The target was a zinc- or iron-chelating domain-containing protein from Spirochaetales, possibly a single domain of it. Its binding site spanned helices, strands and loops, with many aromatic side chains and several charged ones.

Target sequence: MENENSENCFYKNGLHFECQRCSYCCGHSPGFVYLSKRDLMTLCSHFNMKVAEFVAKYCRWADYYYGTQVLALLEKKNYDCILWENGCSAYEARPVQCSTYPFWSWMIADEKTWNECAAECPGMNKGRVWPYEEIEKNKKAYTDNVPLHREEVEAMIANGE

The starting binder was an 86-residue helical minibinder: QSFLDKSKEEIRELLKGMTPQDLAQMLAWIVRKEGDSKYEVAERLMAGASPEQREVLGTALKELAKRNPDLSEEEVKKALRKALSQ

This is the structural model for those sequences.
């Protein structure tokens, strides 16, 4: 029951967004940048690292639910993402979570929520129009991008990946 | 203020169909945004959530409290207890 037809969707004619390269979504306070397998392998390739090396240097285990843990990026002491260096140092290899922002399913659930988020993010309601189809593609990519569980990562490391 | 302006019905509708990933990321955004109101907003979200979603929100809130100096573990426990009593 998650799909609205386009006639009832507040973004049927698109939304304006342009990243202002601020650190609002990448820092200021602790959060969750979860990594899927695709995200992990893309980042490992970007940094020319094996999984074990990347995980040891840049990642932590985040409590998730039902006693499980998932892979997430570390944060600096000032709570910026570990990869933030006056801009994302891995911009071309950004996790899907980061590249699909601000078209996360909860942020675009209704216009009131979008407007509440836009009050905080200087890039929302600025720049080019993202058409409905492009927004939906990003929403789907975000929703489909499932974080790696600890056991999965440990298996990858054991296999030398 | 901002998320406190949502009715119980609006919160319930917002939470409908949200994944664990959605819930955790929304909660982190709210905790950052709400300042002094963050515990009240978290409590209201949990009160409107299904039992399954409440488990996710509670876990995420506790996880944030381990790292966020602006979150009190005691206030988090209090908010969780109040949400369960509803």

The binder's second helix lay against target Phe32, Tyr34, Trp104 and Trp106, while its fourth helix met target Pro30, Phe32 and the strand running from Arg60 to Tyr65. Every structure and binding effect described here was predicted by computation, not measured. Each round made substitutions in the current lead, the best design up to that point.

## Round 1: positions 3, 18 and 29

The variant with Phe3 to Ile, Met18 to Phe and Trp29 to Phe looked, in prediction, like neither a better nor a worse binder than the starting design, which remained the current lead. In a loop, Phe18 touched target Trp106 as methionine had. On the second helix, the smaller ring at 29 kept target Tyr24 and Trp106 but exchanged its other neighbours for Cys25 and Trp104. Ile3 made no lasting contact.

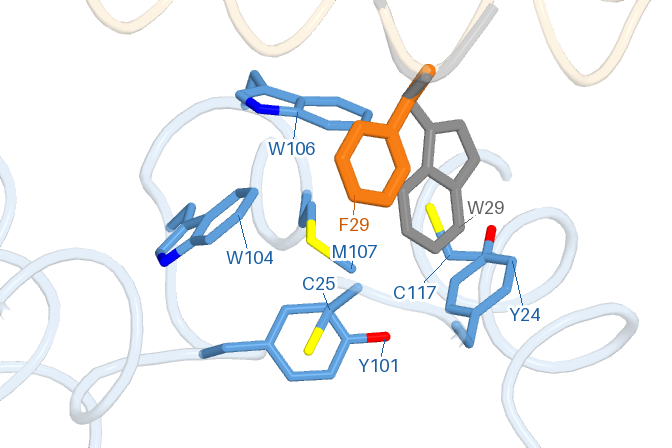
Trp29 to Phe, with the old side chain gray, the new one orange and target residues, including Tyr24 and Trp106, blue. The close-ups each come from a single predicted structure, whose polar contacts are dashed; the text follows the consensus of the predictions, so the two can differ.

## Round 2: positions 20 and 28

With Pro20 to Arg and Ala28 to Met in place, predicted binding was far weaker than for the current lead. Arg20 kept proline's partners, target Tyr64 and Tyr65. Further along the second helix, Met28 reached target Gly31 as well as Phe32, while binder Ala24 lost Phe32 and binder Arg67 lost its hydrogen bond to the Gly31 backbone. Methionine may have crowded a closely fitting surface, although it was not tested alone.

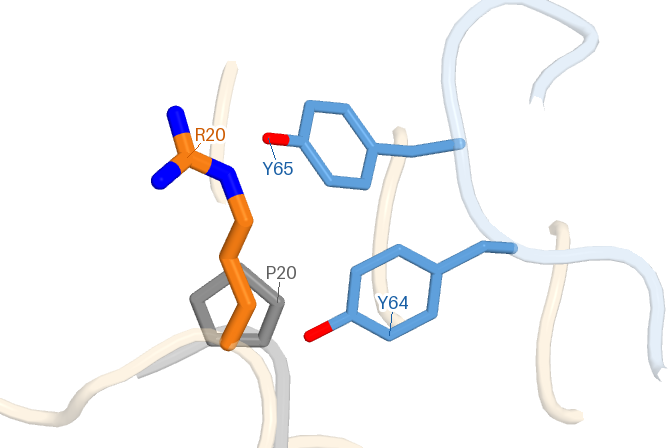
Pro20 to Arg beside target Tyr64 and Tyr65.

## Round 3: positions 3 and 32

The Phe3 to Tyr and Arg32 to Lys variant was predicted to bind about as strongly as the current lead and was not kept. Lys32 preserved arginine's hydrogen bond to the backbone of target Tyr24, added one to the Gly27 backbone and touched Ser29. Either positive side chain can donate to backbone carbonyls, which may explain the tie. Tyr3 found no steady partner.

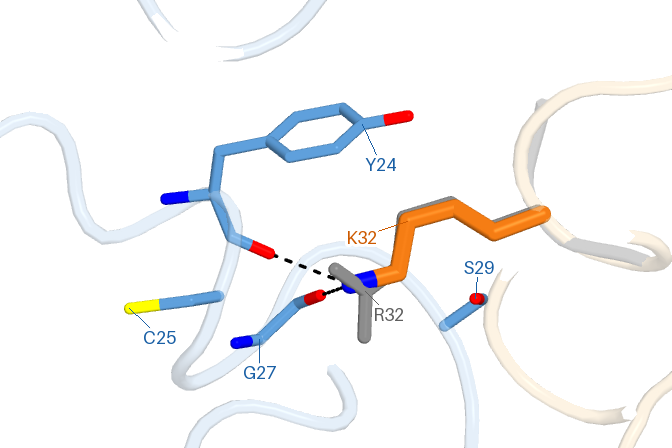
Arg32 to Lys near target Tyr24, Gly27 and Ser29.

## Round 4: positions 5 and 59

The Asp5 to Tyr and Thr59 to Trp variant looked like a worse binder than the current lead when modelled. Position 5 only grazed target Lys112 either way. On the fourth helix, Trp59 added target Tyr65 to threonine's partners, Asp63 and Tyr64, but binder Glu55 lost its hydrogen bond to the backbone of target Tyr66, and binder Glu63 left target Ala62. The bulky ring perhaps unsettled the helix against the strand.

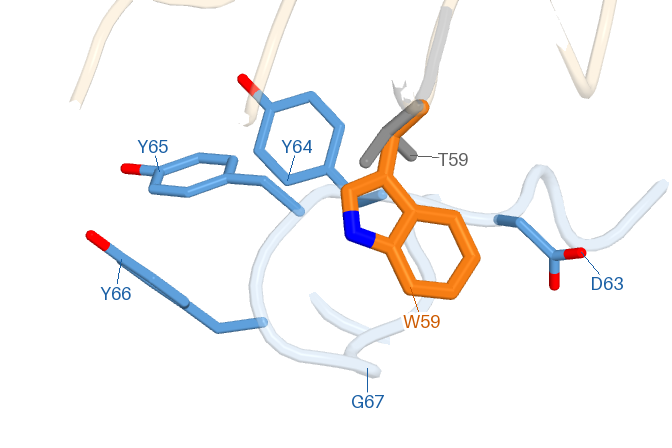
Thr59 to Trp beside target Asp63, Tyr64 and Tyr65.

## Round 5: positions 6 and 20

With Lys6 to Arg and Pro20 to Phe in place, computed binding was about the same, so the current lead stood. Where lysine had only brushed the surface, Arg6 formed salt bridges with target Asp110 and Glu116 and a hydrogen bond to Thr113. Phe20 retained target Tyr64 and Tyr65, adding a backbone hydrogen bond to the latter. Repulsion between Arg6 and target Lys112, or contacts lost elsewhere, may have offset these gains.

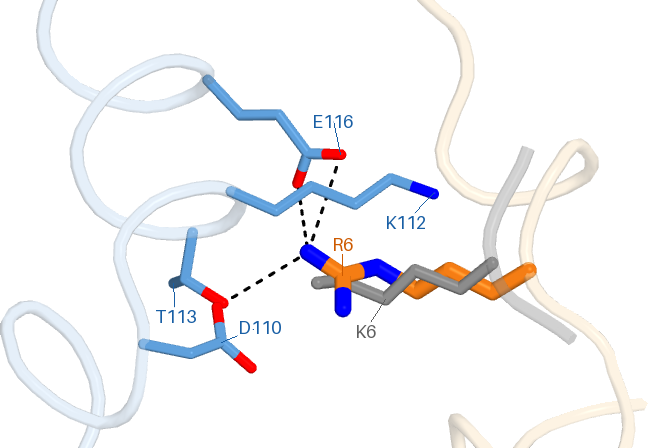
Lys6 to Arg among target Asp110, Lys112, Thr113 and Glu116.

## Round 6: positions 3, 14 and 33

The variant with Phe3 to Leu, Leu14 to Ile and Lys33 to Tyr was predicted to bind less strongly. Positions 3 and 14 lost their faint contacts around target Trp106. Tyr33 stayed against target Glu120 and reached target Tyr24, which binder Trp29 no longer touched. Removing a positive charge beside a glutamate could have contributed, but the three effects were not separated.

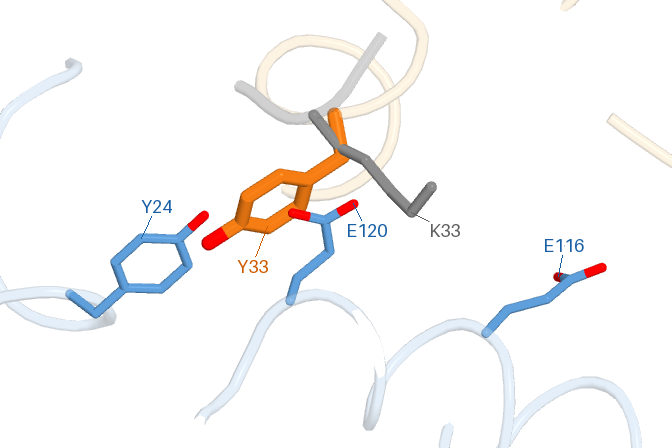
Lys33 to Tyr with target Tyr24, Glu116 and Glu120.

## Round 7: positions 32, 33 and 67

Modelled with Arg32 to His, Lys33 to Arg and Arg67 to Glu, the binder looked neither better nor worse than the current lead, which was retained. His32 shifted to target Pro30, and Arg33 took over the hydrogen bond to the backbone of target Tyr24. Glu67, on the fourth helix, gave up arginine's salt bridge to target Glu75 and hydrogen bond to Gly31. It also removed a like-charge pairing with target Arg60, a possible compensation.

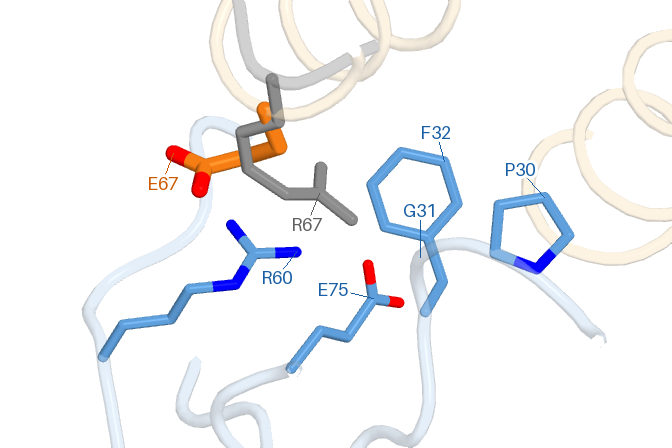
Arg67 to Glu near target Gly31, Arg60 and Glu75.

## Round 8: positions 3 and 63

With Phe3 to Glu and Glu63 to Tyr in place, predicted binding was weaker than for the current lead. Glu3 did not engage the target. On the fourth helix, Tyr63 still touched target Phe32 and made hydrogen bonds to Arg60 and Glu75, but glutamate's salt bridge to Arg60 was gone. Neutral hydrogen bonds may have been a poor replacement for that charge pair.

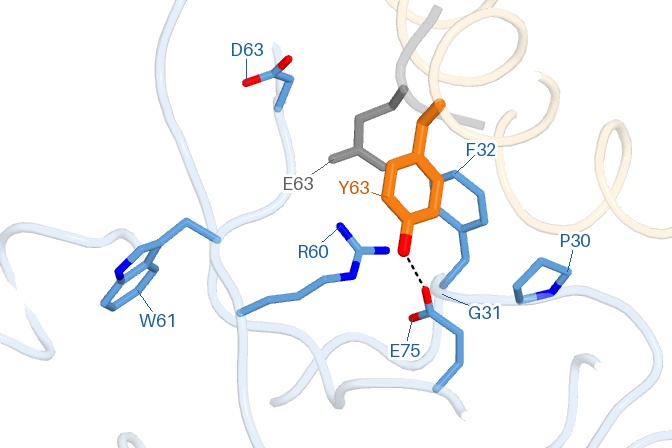
Glu63 to Tyr beside target Phe32, Arg60 and Glu75.

## Round 9: positions 45 and 59

The Leu45 to Ile and Thr59 to Arg variant was computed to bind less strongly. Position 45, on the third helix, lay outside the interface. Arg59 traded target Asp63 and Tyr64 for Tyr65 and Tyr66, and binder Glu63 stopped resting against target Asp63. Together with round 4, this suggested that large side chains fitted poorly at 59.

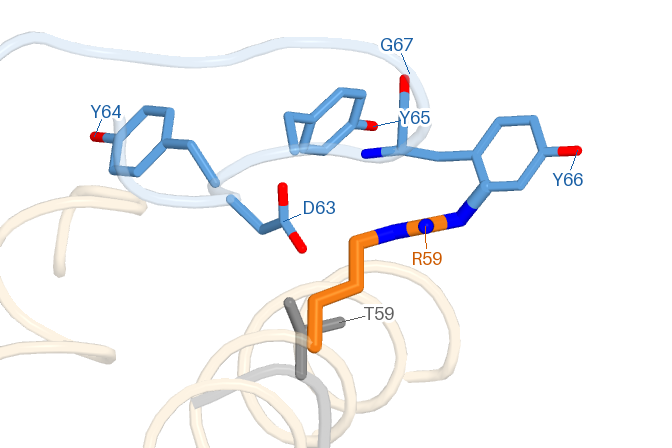
Thr59 to Arg alongside target Asp63 through Gly67.

## Round 10: positions 17 and 69

In prediction, the Gly17 to Lys and Pro69 to Val variant looked no better or worse than the current lead, and it was set aside. Both sites were in loops. Neither residue at 17 held a target contact, and Val69 only skimmed target Tyr79, where proline had rested, implying that this contact mattered little.

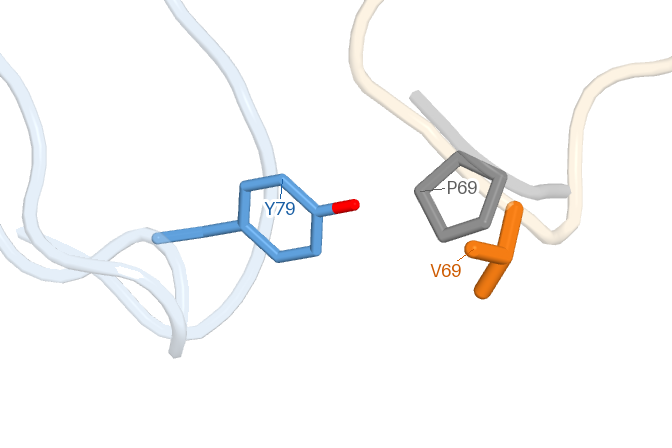
Pro69 to Val next to target Tyr79.

## Round 11: positions 18 and 25

With Met18 to Phe and Gln25 to His in place, predicted binding was stronger, and this variant became the current lead. On the second helix, Gln25 had touched target Trp104 and hydrogen-bonded to Gln97. His25 kept both interactions, nestled among target Phe32, Tyr34, Trp106 and Tyr142, and added hydrogen bonds to Tyr142 and the Phe32 backbone. Its flat ring can both donate and accept hydrogen bonds, which plausibly suited this aromatic but partly polar pocket.

Phe18 kept target Trp106 and gained Ala109. It had also appeared in the tie of round 1, so histidine seemed the likelier contributor, though neither substitution was isolated.

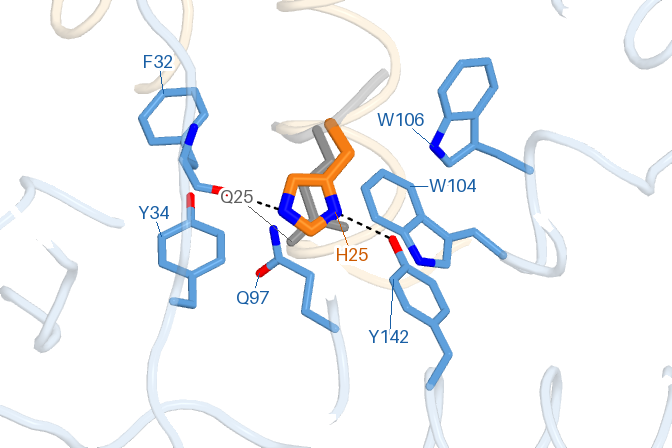
Gln25 to His among target Phe32, Tyr34, Gln97, Trp104, Trp106 and Tyr142.

## Round 12: positions 18, 19 and 67

The variant with Phe18 to Val, Thr19 to Ile and Arg67 to Ser was predicted to bind far less strongly. Ile19 settled more firmly against target Thr143, but the short Val18 lost target Trp106 and Ala109. Ser67 abandoned arginine's network with target Pro30, Gly31, Arg60 and Glu75. Since round 7 had tolerated replacing Arg67, the loss at 18, or the combination, may have mattered more.

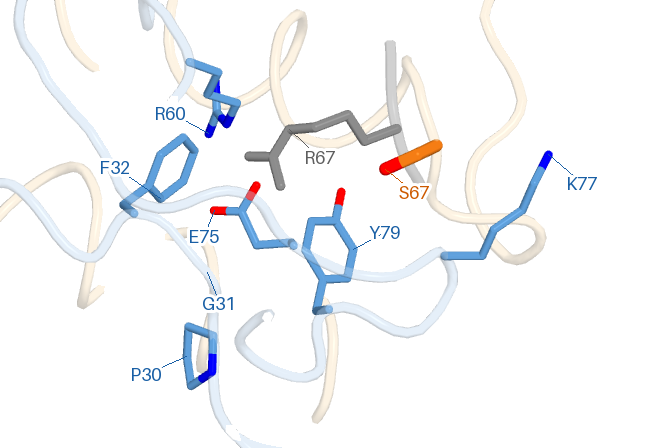
Arg67 to Ser near target Pro30, Arg60, Glu75 and Tyr79.

## Round 13: positions 63, 64 and 68

The variant with Glu63 to Lys, Leu64 to Arg and Asn68 to Asp looked like a far worse binder than the current lead when modelled. Lys63 formed a salt bridge with target Asp63 instead of Arg60. Arg64 hydrogen-bonded to the backbone of target Pro30 but lost leucine's nonpolar contact with Pro30 and Phe32, and Asp68 also left Pro30. Placing charges against this hydrophobic patch was one plausible cause.

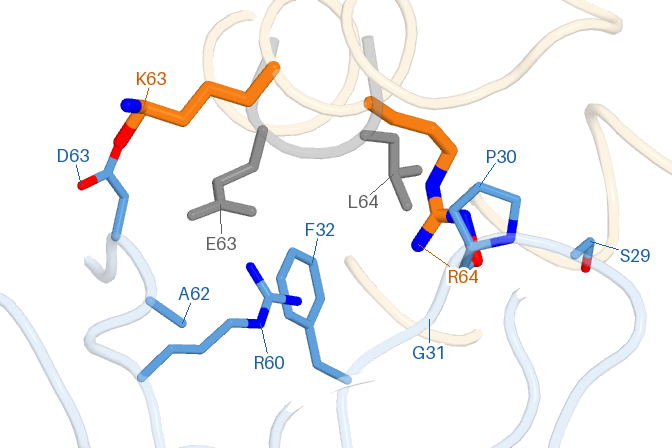
Glu63 to Lys and Leu64 to Arg with target Pro30, Phe32, Arg60 and Asp63.

## Round 14: positions 14, 29 and 84

With Leu14 to Phe, Trp29 to Phe and Leu84 to Ala in place, computed binding was stronger, and all three joined the current lead. On the first helix, Phe14 rested against target Ala109, whereas leucine had only grazed Asp110. Phe29 kept target Trp106 and Cys117 and exchanged Glu116 for Glu120. Position 84 remained outside the interface. Phe14 may have extended the nonpolar patch formed by binder Phe18, but the gain could be assigned only to the set.

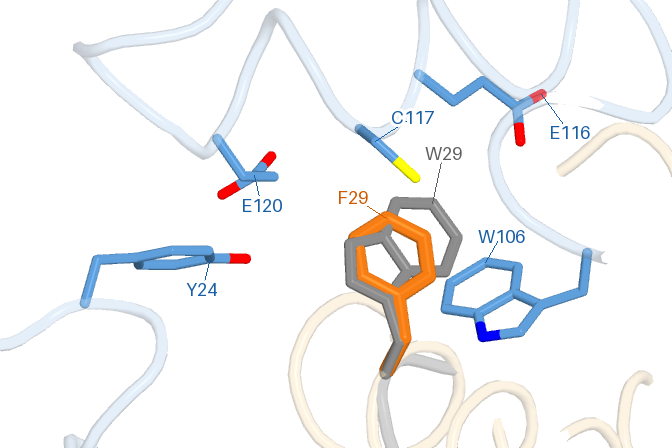
Trp29 to Phe beside target Trp106, Glu116, Cys117 and Glu120.

## Round 15: positions 3, 8 and 59

The variant with Phe3 to Ile, Lys8 to Glu and Thr59 to Ala was predicted to bind about as strongly as the current lead and was not adopted. Positions 3 and 8 had no stable target contact before or after. Ala59 touched target Tyr65 in place of Asp63 and Tyr64, suggesting that threonine's contacts were dispensable.

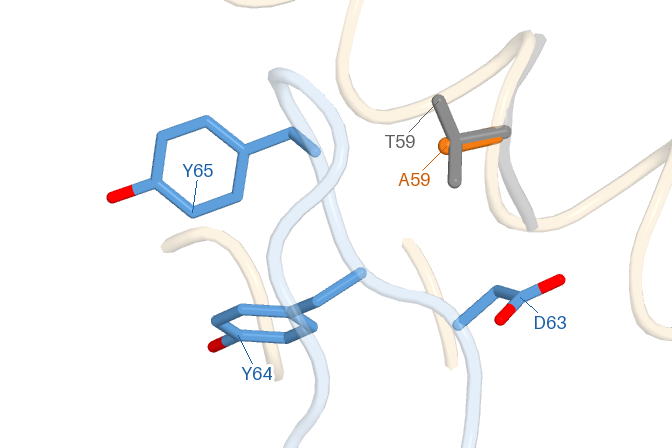
Thr59 to Ala beside target Asp63, Tyr64 and Tyr65.

## Round 16: positions 3 and 59

The Phe3 to Ile and Thr59 to Ala variant looked, in prediction, like neither a better nor a worse binder, leaving the current lead unchanged. Ile3 again had no partner, and Ala59 only brushed target Tyr64 and Tyr65. Comparison with round 15 indicated that the charge at binder position 8 made little difference.

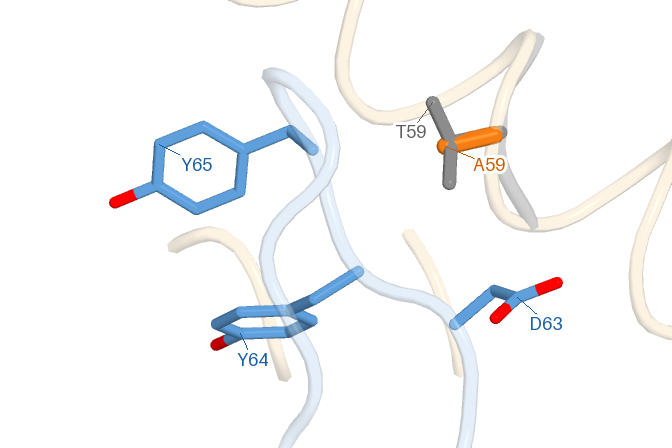
Thr59 to Ala with target Asp63 through Tyr65.

## The final design

The best design was that of round 14, predicted to bind better than the start and with a confidently modelled interface. It carried Leu14 to Phe, Met18 to Phe, Gln25 to His, Trp29 to Phe and Leu84 to Ala.

Final sequence: QSFLDKSKEEIREFLKGFTPQDLAHMLAFIVRKEGDSKYEVAERLMAGASPEQREVLGTALKELAKRNPDLSEEEVKKALRKAASQ

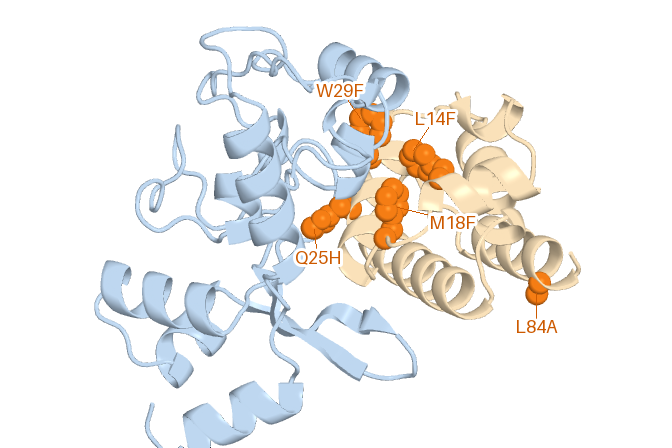
The final complex, with the target pale blue, the binder pale orange and side chains that differ from the start as orange spheres.

## What the predictions favored

Because substitutions came in groups, preferences at single positions remained inferences. The predictions favored histidine at binder position 25, combining ring contacts with hydrogen bonds in the target's aromatic pocket, and phenylalanines at 14, 18 and 29 around target Trp106 and Ala109. Small alanines at 24, 28 and 60 sat against target Phe32, while arginine or lysine at 32 reached the target backbone. On the fourth helix, the predictions favored glutamate at 63 facing target Arg60, nonpolar leucine at 64, and a small residue at 59.

They disfavored variants that added bulk at binder positions 28 or 59, shortened 18, or put positive charges at 63 and 64. Extra salt bridges at the edge brought no predicted gain; the designs that advanced fitted rings against the target's aromatic and nonpolar surface while leaving its close-fitting patches uncrowded.